Scientist: The surface our nanobody covers on ribosome-binding factor A, from the Parcubacteria group, is mostly beta strand, bordered by loops and part of a helix.

The target sequence is: MQFQRILRVNELLRKELSRIVLESVELPESVFVTIAQAVSSPDLQHAKIYVTIIPEERSQQALAVLSKNIFEIQQKLNKRLVMRPIPKIEFVMI

The starting nanobody is: QVQLQESGGGLVQAGGSLRLSCAASGSITNPEMMGWYRQAPGKQREFVAISDEVRTMYAGSVKGRFTISRDNAKNTVYLQMNSLEPEDTAVYYCNVLYGIVQYWGQGTQVTVSA

This is the structural model for those sequences.
């Protein structure tokens, strides 16, 4: 098997969370959040979701909003993905 | 190695148009974000336009006049600049996020004369 499941899961997380954050998280119009990379643990129980936020001076505020909404974001992620288990996410600044 | 090649700058009269290009080369495939910043003489570098997979955002000062676009097959971003004003005079820099690393071009000069 030339294919690694973890790498496919990471890319799936990145794509789905990009849409979920855009559609579901209230952020100021002047704030731009990009999901850069997802990194899952080998057992797929946890994943770090690396983000960049522009402008930098608003980055801690935006990260706090993401973290405060993490339960709702996780639930939306769980509904979009057919796999089980689904990694428990946390947002991390690059 | 990632390399960014900017082109399309130059001298133009107020009300005119220019199109900037930034080609990302090397081992880049599908960068997460591409965009443009600018720096006028004596000022700090400021955001102009950025685009990622899901949205595009413009600085208020260029909204409606500038349009960013991407050709993902060529890993190239474009900035169409219309209705140019003297205050748009600056060095324009391409910016790319690839993986978790940001890359910057060397800049291309845009000069708008009255």
């Amino acid at each position: 098997m030339q294919f690694q499941r973890i790498l496919r899961v990471n890319e799936l997380l990145r794509k789905e969370l990009s849409r979920i954050v855009l559609e579901s998280v209230e952020l100021p119009e002047s704030v731009f959040v990009t999901i850069a990379q997802a990194v899952s643990s080998p057992d797929l129980q946890h994943a770090k979701i690396y983000v960049t936020i522009i402008p930098e001076e608003r980055s801690q505020q935006a990260l706090a909003v993401l973290s405060k909404n993490i339960f709702e974001i996780q639930q939306k992620l769980n509904k979009r993905l057919v796999m089980r288990p689904i990694p428990k996410i946390e947002f991390v600044m690059i | 190695q990632v390399q960014l090649q900017e082109s399309g700058g130059g001298l133009v009269q107020a009300g005119g148009s220019l199109r900037l290009s930034c080609a990302a080369s090397g081992s880049i495939t599908n960068p997460e974000m591409m965009g443009w910043y600018r720096q006028a003489p004596g000022k700090q570098r400021e955001f102009v336009a950025i685009s990622d997979e899901v949205r595009t955002m413009y600085a208020g000062s260029v909204k409606g006049r500038f349009t960013i676009s991407r050709d993902n097959a060529k890993n190239t971003v474009y900035l169409q600049m219309n209705s140019l004003e003297p205050e748009d005079t600056a060095v324009y820099y391409c910016n790319v996020l690839y993986g978790i690393v940001q890359y910057w071009g060397q800049g291309t000069q845009v000069t708008v004369s009255a």

How should I read the effects of mutating the nanobody?

Colleague: Structures and outcomes alike are computed, so they are plausible predictions that no measurement confirms. Each design is built on and compared with the incumbent, the best so far. Numbering runs sequentially along each chain, without an antibody scheme.

Scientist: What does D to L at position 52, in the CDR2 loop, do?

Colleague: Predicted affinity decreases sharply. The binder's D52 lies against target F32 and T34 and hydrogen bonds to T34, whereas the mutant cannot be placed reliably. Leucine is similar in size but nonpolar, so the lost polarity may be responsible.

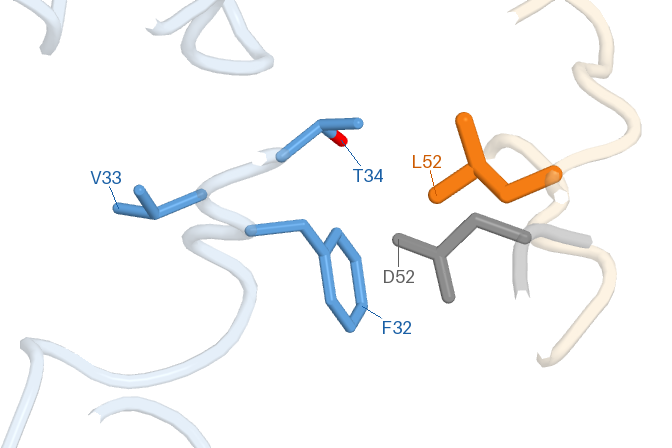
D to L at position 52 beside target F32, V33 and T34, with the old side chain gray, the new one orange and the target blue. Dashes in these pictures mark polar contacts in a single prediction; the text goes by what most predictions agree on, which may be fewer bonds.

Scientist: And E to Y at position 53, next door?

Colleague: That is a much poorer predicted binder. The binder's E53 forms a salt bridge with target R14, and with tyrosine no dependable complex emerges. A bulky neutral ring probably makes a poor substitute for an acid facing that positive charge.

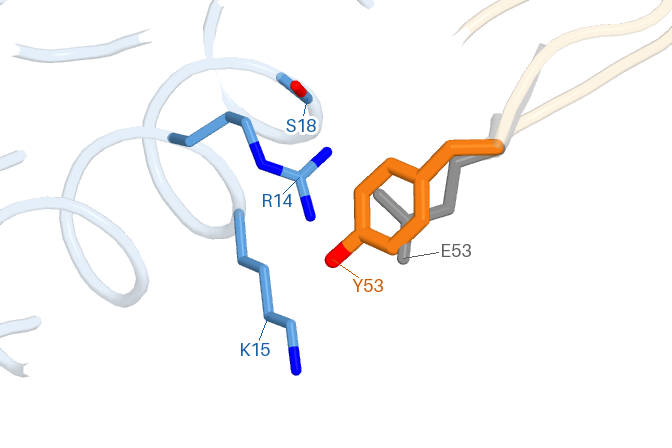
E to Y at position 53, with target R14, K15 and S18.

Scientist: What about E to Q at position 32, in CDR1?

Colleague: This mutation is expected to enhance affinity greatly, and the design becomes the incumbent. The binder's E32 rests against target A36; Q32 keeps that contact and adds a hydrogen bond to the A36 backbone. An amide can donate a hydrogen bond where a carboxylate cannot, which may explain the gain.

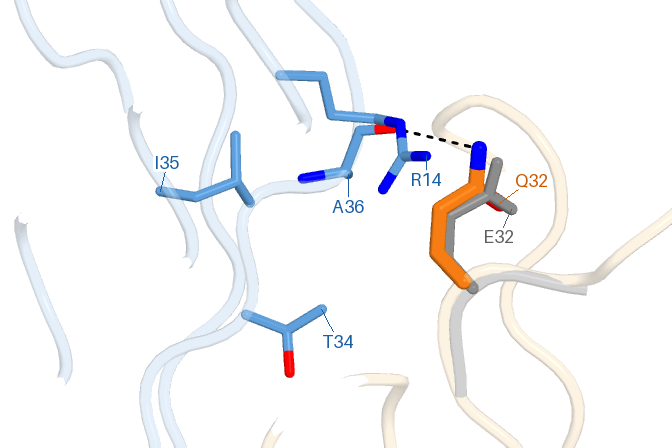
E to Q at position 32, with target R14, T34, I35 and A36.

Scientist: How does R to L at position 55, in CDR2, fare?

Colleague: It is strongly disfavored by the calculation. The binder's R55 lies along target L22 and F32 and hydrogen bonds to the backbone of E29 and V31. With leucine, the nanobody's placement is uncertain, perhaps because a shorter, nonpolar side chain cannot hold that backbone.

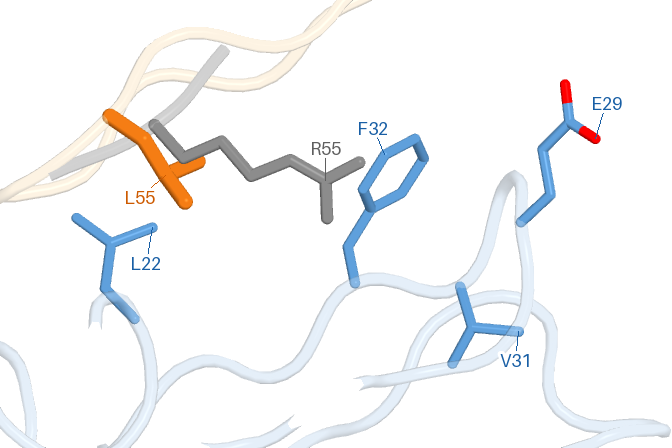
R to L at position 55, with target L22, E29, V31 and F32.

Scientist: Suppose we combine S to R at position 51, E to D at position 53 and Q to K at position 102?

Colleague: The modelled interaction gets stronger, and all three carry forward. In CDR2, R51 only grazes target F32, as serine does, and D53 preserves the salt bridge to target R14. In CDR3, K102 retains glutamine's hydrogen bond to target T52 and adds packing against it. That may help, but no mutation can be credited alone.

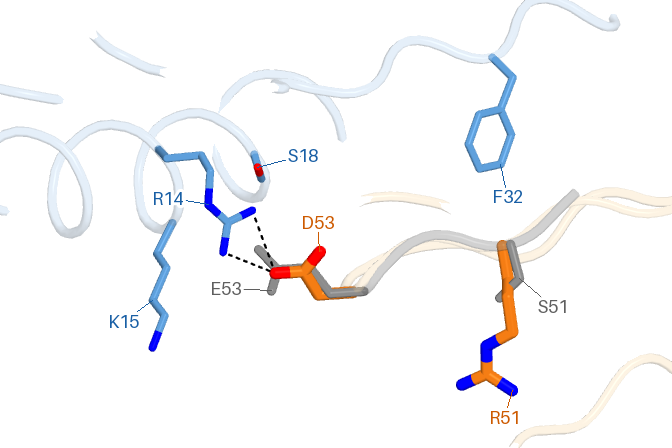
E to D at position 53 and S to R at position 51, with target R14, K15, S18 and F32.

Scientist: What happens with M to W at position 33, in CDR1?

Colleague: Predicted affinity increases, making this the incumbent. The binder's M33 touches target F32, T34 and I54. Tryptophan keeps these and reaches target T52 with both packing and a hydrogen bond, so its broad ring and NH seem to suit this partly polar patch.

Other contacts shift too. Binder F47 meets target I54, binder M57 meets target V31, and binder R55 bonds to the backbone of target V33. Meanwhile, the binder gives up Q32's packing against target A36, D52's hydrogen bond and D53's salt bridge.

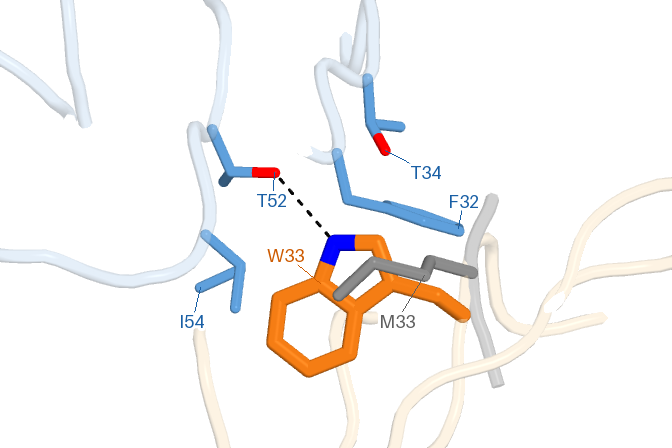
M to W at position 33, with target F32, T34, T52 and I54.

Scientist: How about W to Y at position 33, G to S at position 99 and K to R at position 102?

Colleague: Together they are expected to reduce affinity. Of tryptophan's target contacts, Y33 keeps only I54. In CDR3, S99 brushes target Q37 as well as A36, R102 trades target T52 for a salt bridge with target E56, and L97 gains target T34. The smaller ring's reduced coverage is a plausible cause, though it is not isolated.

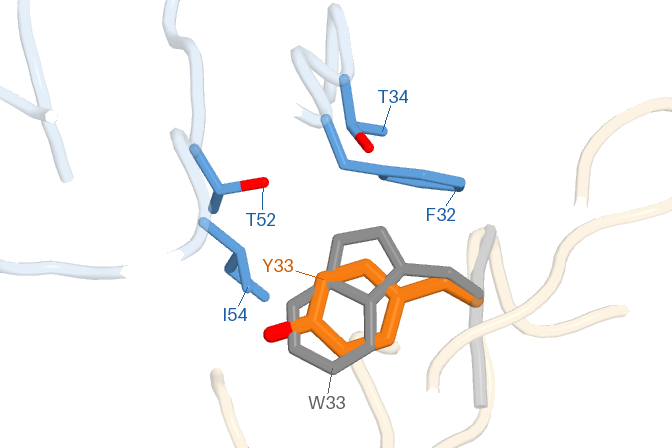
W to Y at position 33, with target F32, T34, T52 and I54.

Scientist: And L to F at position 97, in CDR3?

Colleague: The modelled interaction gets weaker. The binder's L97 sits against target T52, while F97 also reaches target A36 and I94. Those added contacts do not explain the loss, although a rigid ring may fit less comfortably.

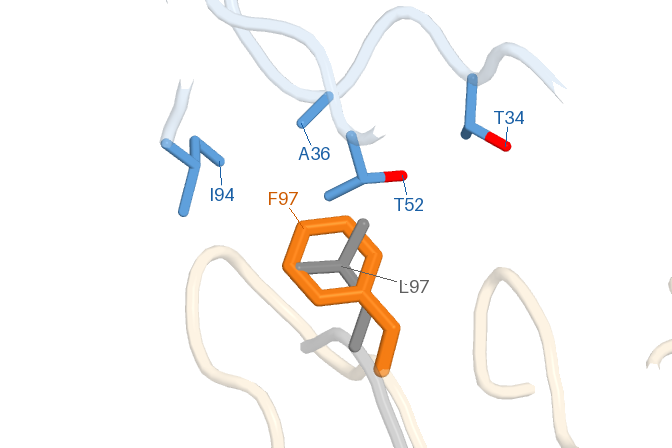
L to F at position 97, with target T34, A36, T52 and I94.

Scientist: What comes of T to A at position 29, P to A at position 31 and Y to L at position 58?

Colleague: Predicted affinity is about the same, so the incumbent stays. These CDR1 and CDR2 positions have no lasting target contact before or after. Binder K102 loses its packing against target T52, at no evident cost.

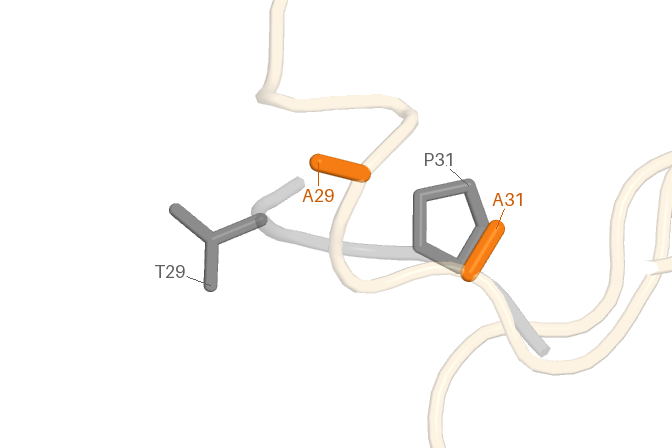
T to A at position 29 and P to A at position 31, with the old binder overlaid on the new pose and no target residue close enough to draw.

Scientist: What does V to E at position 54 do?

Colleague: The calculation has no real preference, and valine stays. In the starting design this CDR2 residue touches S18 and L22 on the target, but in the present background neither valine nor glutamate makes steady contact. That probably explains why the charge is tolerated.

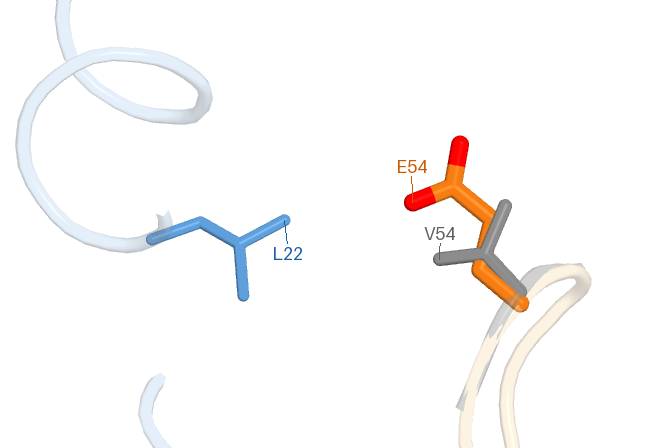
V to E at position 54, with target L22.

Scientist: And combining T to A at position 29, V to E at position 54 and Y to L at position 58?

Colleague: It is a comparable predicted binder, and the incumbent remains. None of these binder side chains, old or new, consistently engages the target.

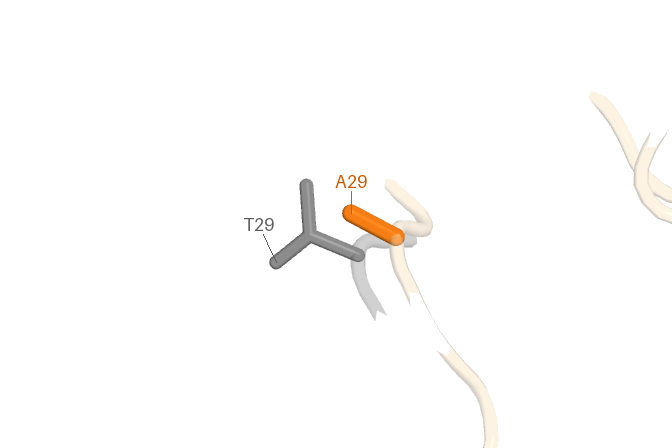
T to A at position 29, with no target residue near enough to show.

Scientist: What about I to L at position 50, L to F at position 97 and G to S at position 99?

Colleague: Predicted affinity decreases steeply. In CDR2, L50 keeps isoleucine's contacts with target F32 and I54. Binder F97 again adds target A36 and I94, while S99, like glycine, only skims A36. Elsewhere, binder Q32 loses its backbone hydrogen bond and W33 its packing against target T52. The combination may be unsettling CDR1.

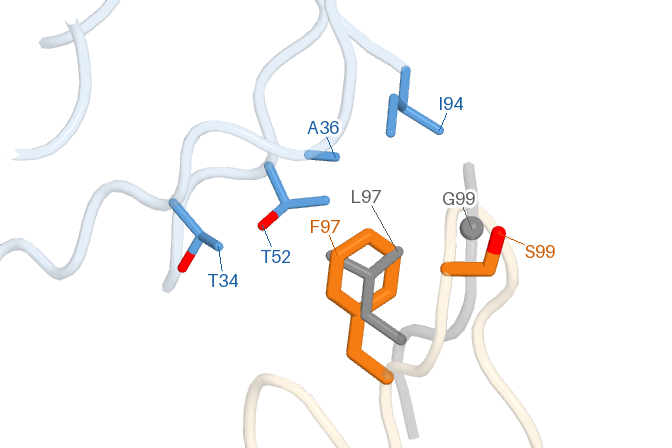
L to F at position 97 and G to S at position 99, with target T34, A36, T52 and I94.

Scientist: How do I to V at position 50, D to P at position 52 and I to G at position 100 fare?

Colleague: They are heavily disfavored by the calculation, which finds no convincing arrangement. In the incumbent, I50 touches target F32 and I54, D52 touches target F32, and I100 in CDR3 covers target Q37 and I94. Trimming both isoleucines removes nonpolar surface, and proline constrains the backbone; any of these could contribute.

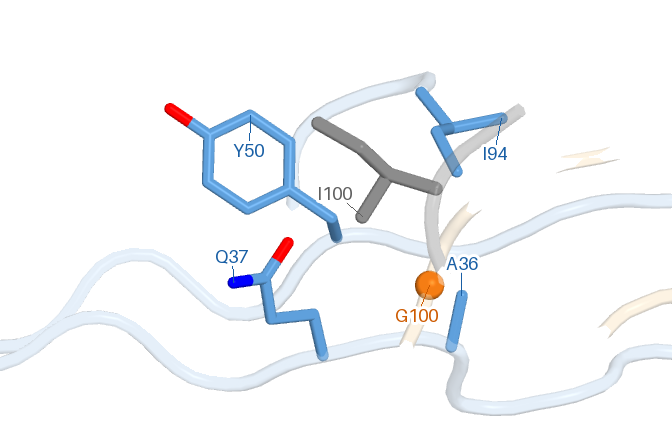
I to G at position 100, with target A36, Q37, Y50 and I94.

Scientist: And R to A at position 51, L to W at position 97 and G to N at position 99?

Colleague: This design is expected to reduce affinity greatly. The incumbent's L97 contacts target T52, while its R51 and G99 lightly brush target F32 and A36, respectively. The mutant's placement is too uncertain to assign contacts. Crowding at position 97 would fit the phenylalanine result, but the other mutations may matter too.

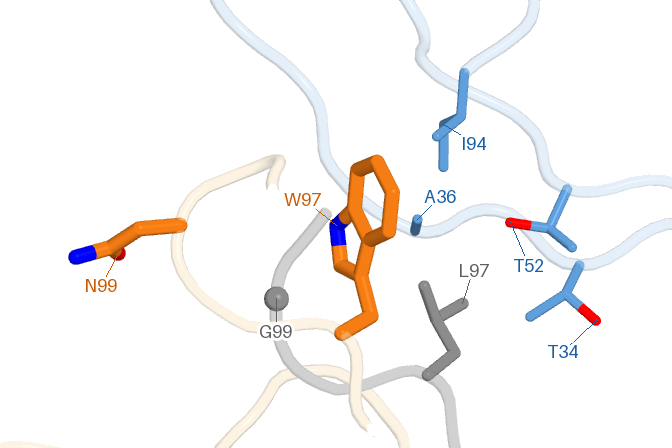
L to W at position 97 and G to N at position 99, with target T34, A36, T52 and I94.

Scientist: What follows from V to I at position 101, in CDR3?

Colleague: The modelled interaction is essentially unchanged, so valine is retained. Neither residue settles against the target, and the extra carbon presumably has nothing to meet.

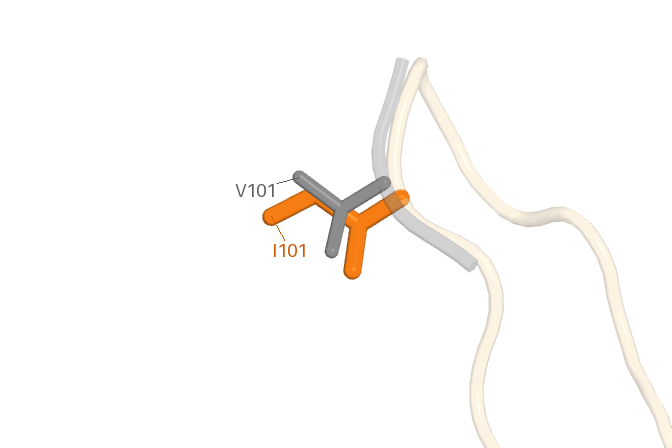
V to I at position 101, with no target residue within drawing range.

Scientist: And T to A at position 29 by itself?

Colleague: Predicted affinity holds roughly level, and threonine stays. With or without its hydroxyl, this CDR1 position makes no persistent target contact.

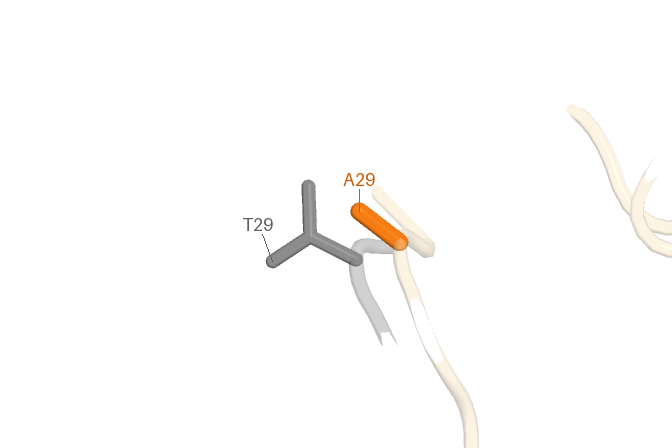
T to A at position 29, without any target residue close enough to appear.

Scientist: What about R to Y at position 51, in CDR2?

Colleague: That gives a poorer predicted binder, so arginine remains. The binder's R51 has only a glancing contact with target F32, and tyrosine has no steady one. So small a difference does not readily explain the result.

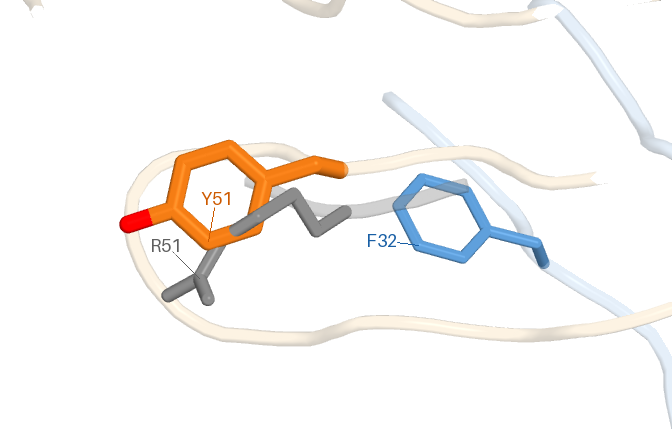
R to Y at position 51, with target F32.

Scientist: How does I to L at position 100, in CDR3, compare?

Colleague: It is neither favored nor disfavored by the calculation, and isoleucine stays. Leucine keeps the contacts with target Q37 and I94 and adds target Y50. Either branched nonpolar side chain appears adequate here.

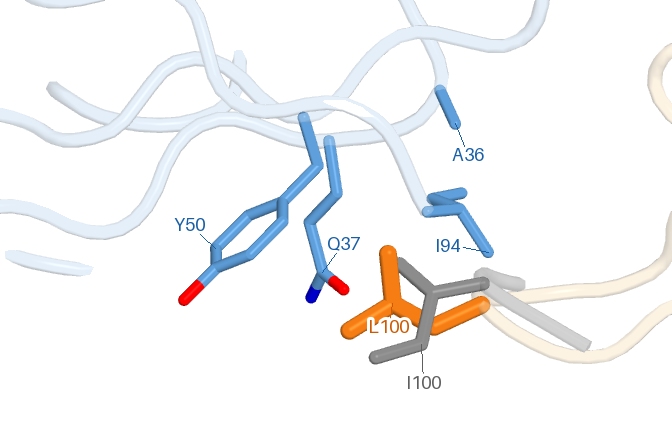
I to L at position 100, with target A36, Q37, Y50 and I94.

Scientist: Which design is best overall?

Colleague: The incumbent, a far better predicted binder than the start, with a confidently modelled interface. It carries E to Q at position 32, M to W at position 33, S to R at position 51, E to D at position 53 and Q to K at position 102.

Its sequence is: QVQLQESGGGLVQAGGSLRLSCAASGSITNPQWMGWYRQAPGKQREFVAIRDDVRTMYAGSVKGRFTISRDNAKNTVYLQMNSLEPEDTAVYYCNVLYGIVKYWGQGTQVTVSA

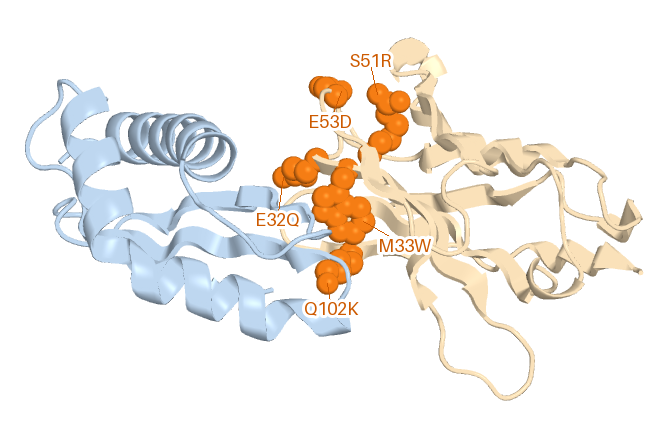
The whole final complex, with the target pale blue, the binder pale orange and side chains that differ from the start as orange spheres.

Scientist: So what does this target want from a binder?

Colleague: The predictions favor nonpolar coverage of its strands, supported by well-placed hydrogen bonds. In CDR1, that means an amide at position 32 for the backbone of target A36, and tryptophan at 33 spanning target F32, T34, T52 and I54. Binder F47, I50 and M57 extend the coverage around target F32 and I54, while the long, polar R55 reaches the backbone of target V33. In CDR3, they favor leucine at 97 against target T52, which binder K102 also touches, and isoleucine or leucine at 100 over target Q37 and I94.

Binder positions 29, 31, 54, 58 and 101 tolerate the mutations tried, without predicted benefit. The calculation argues against leucine at 52 or 55, tyrosine at 51 or 53, and aromatic bulk at 97, where touching more of the target still gives a weaker modelled interaction.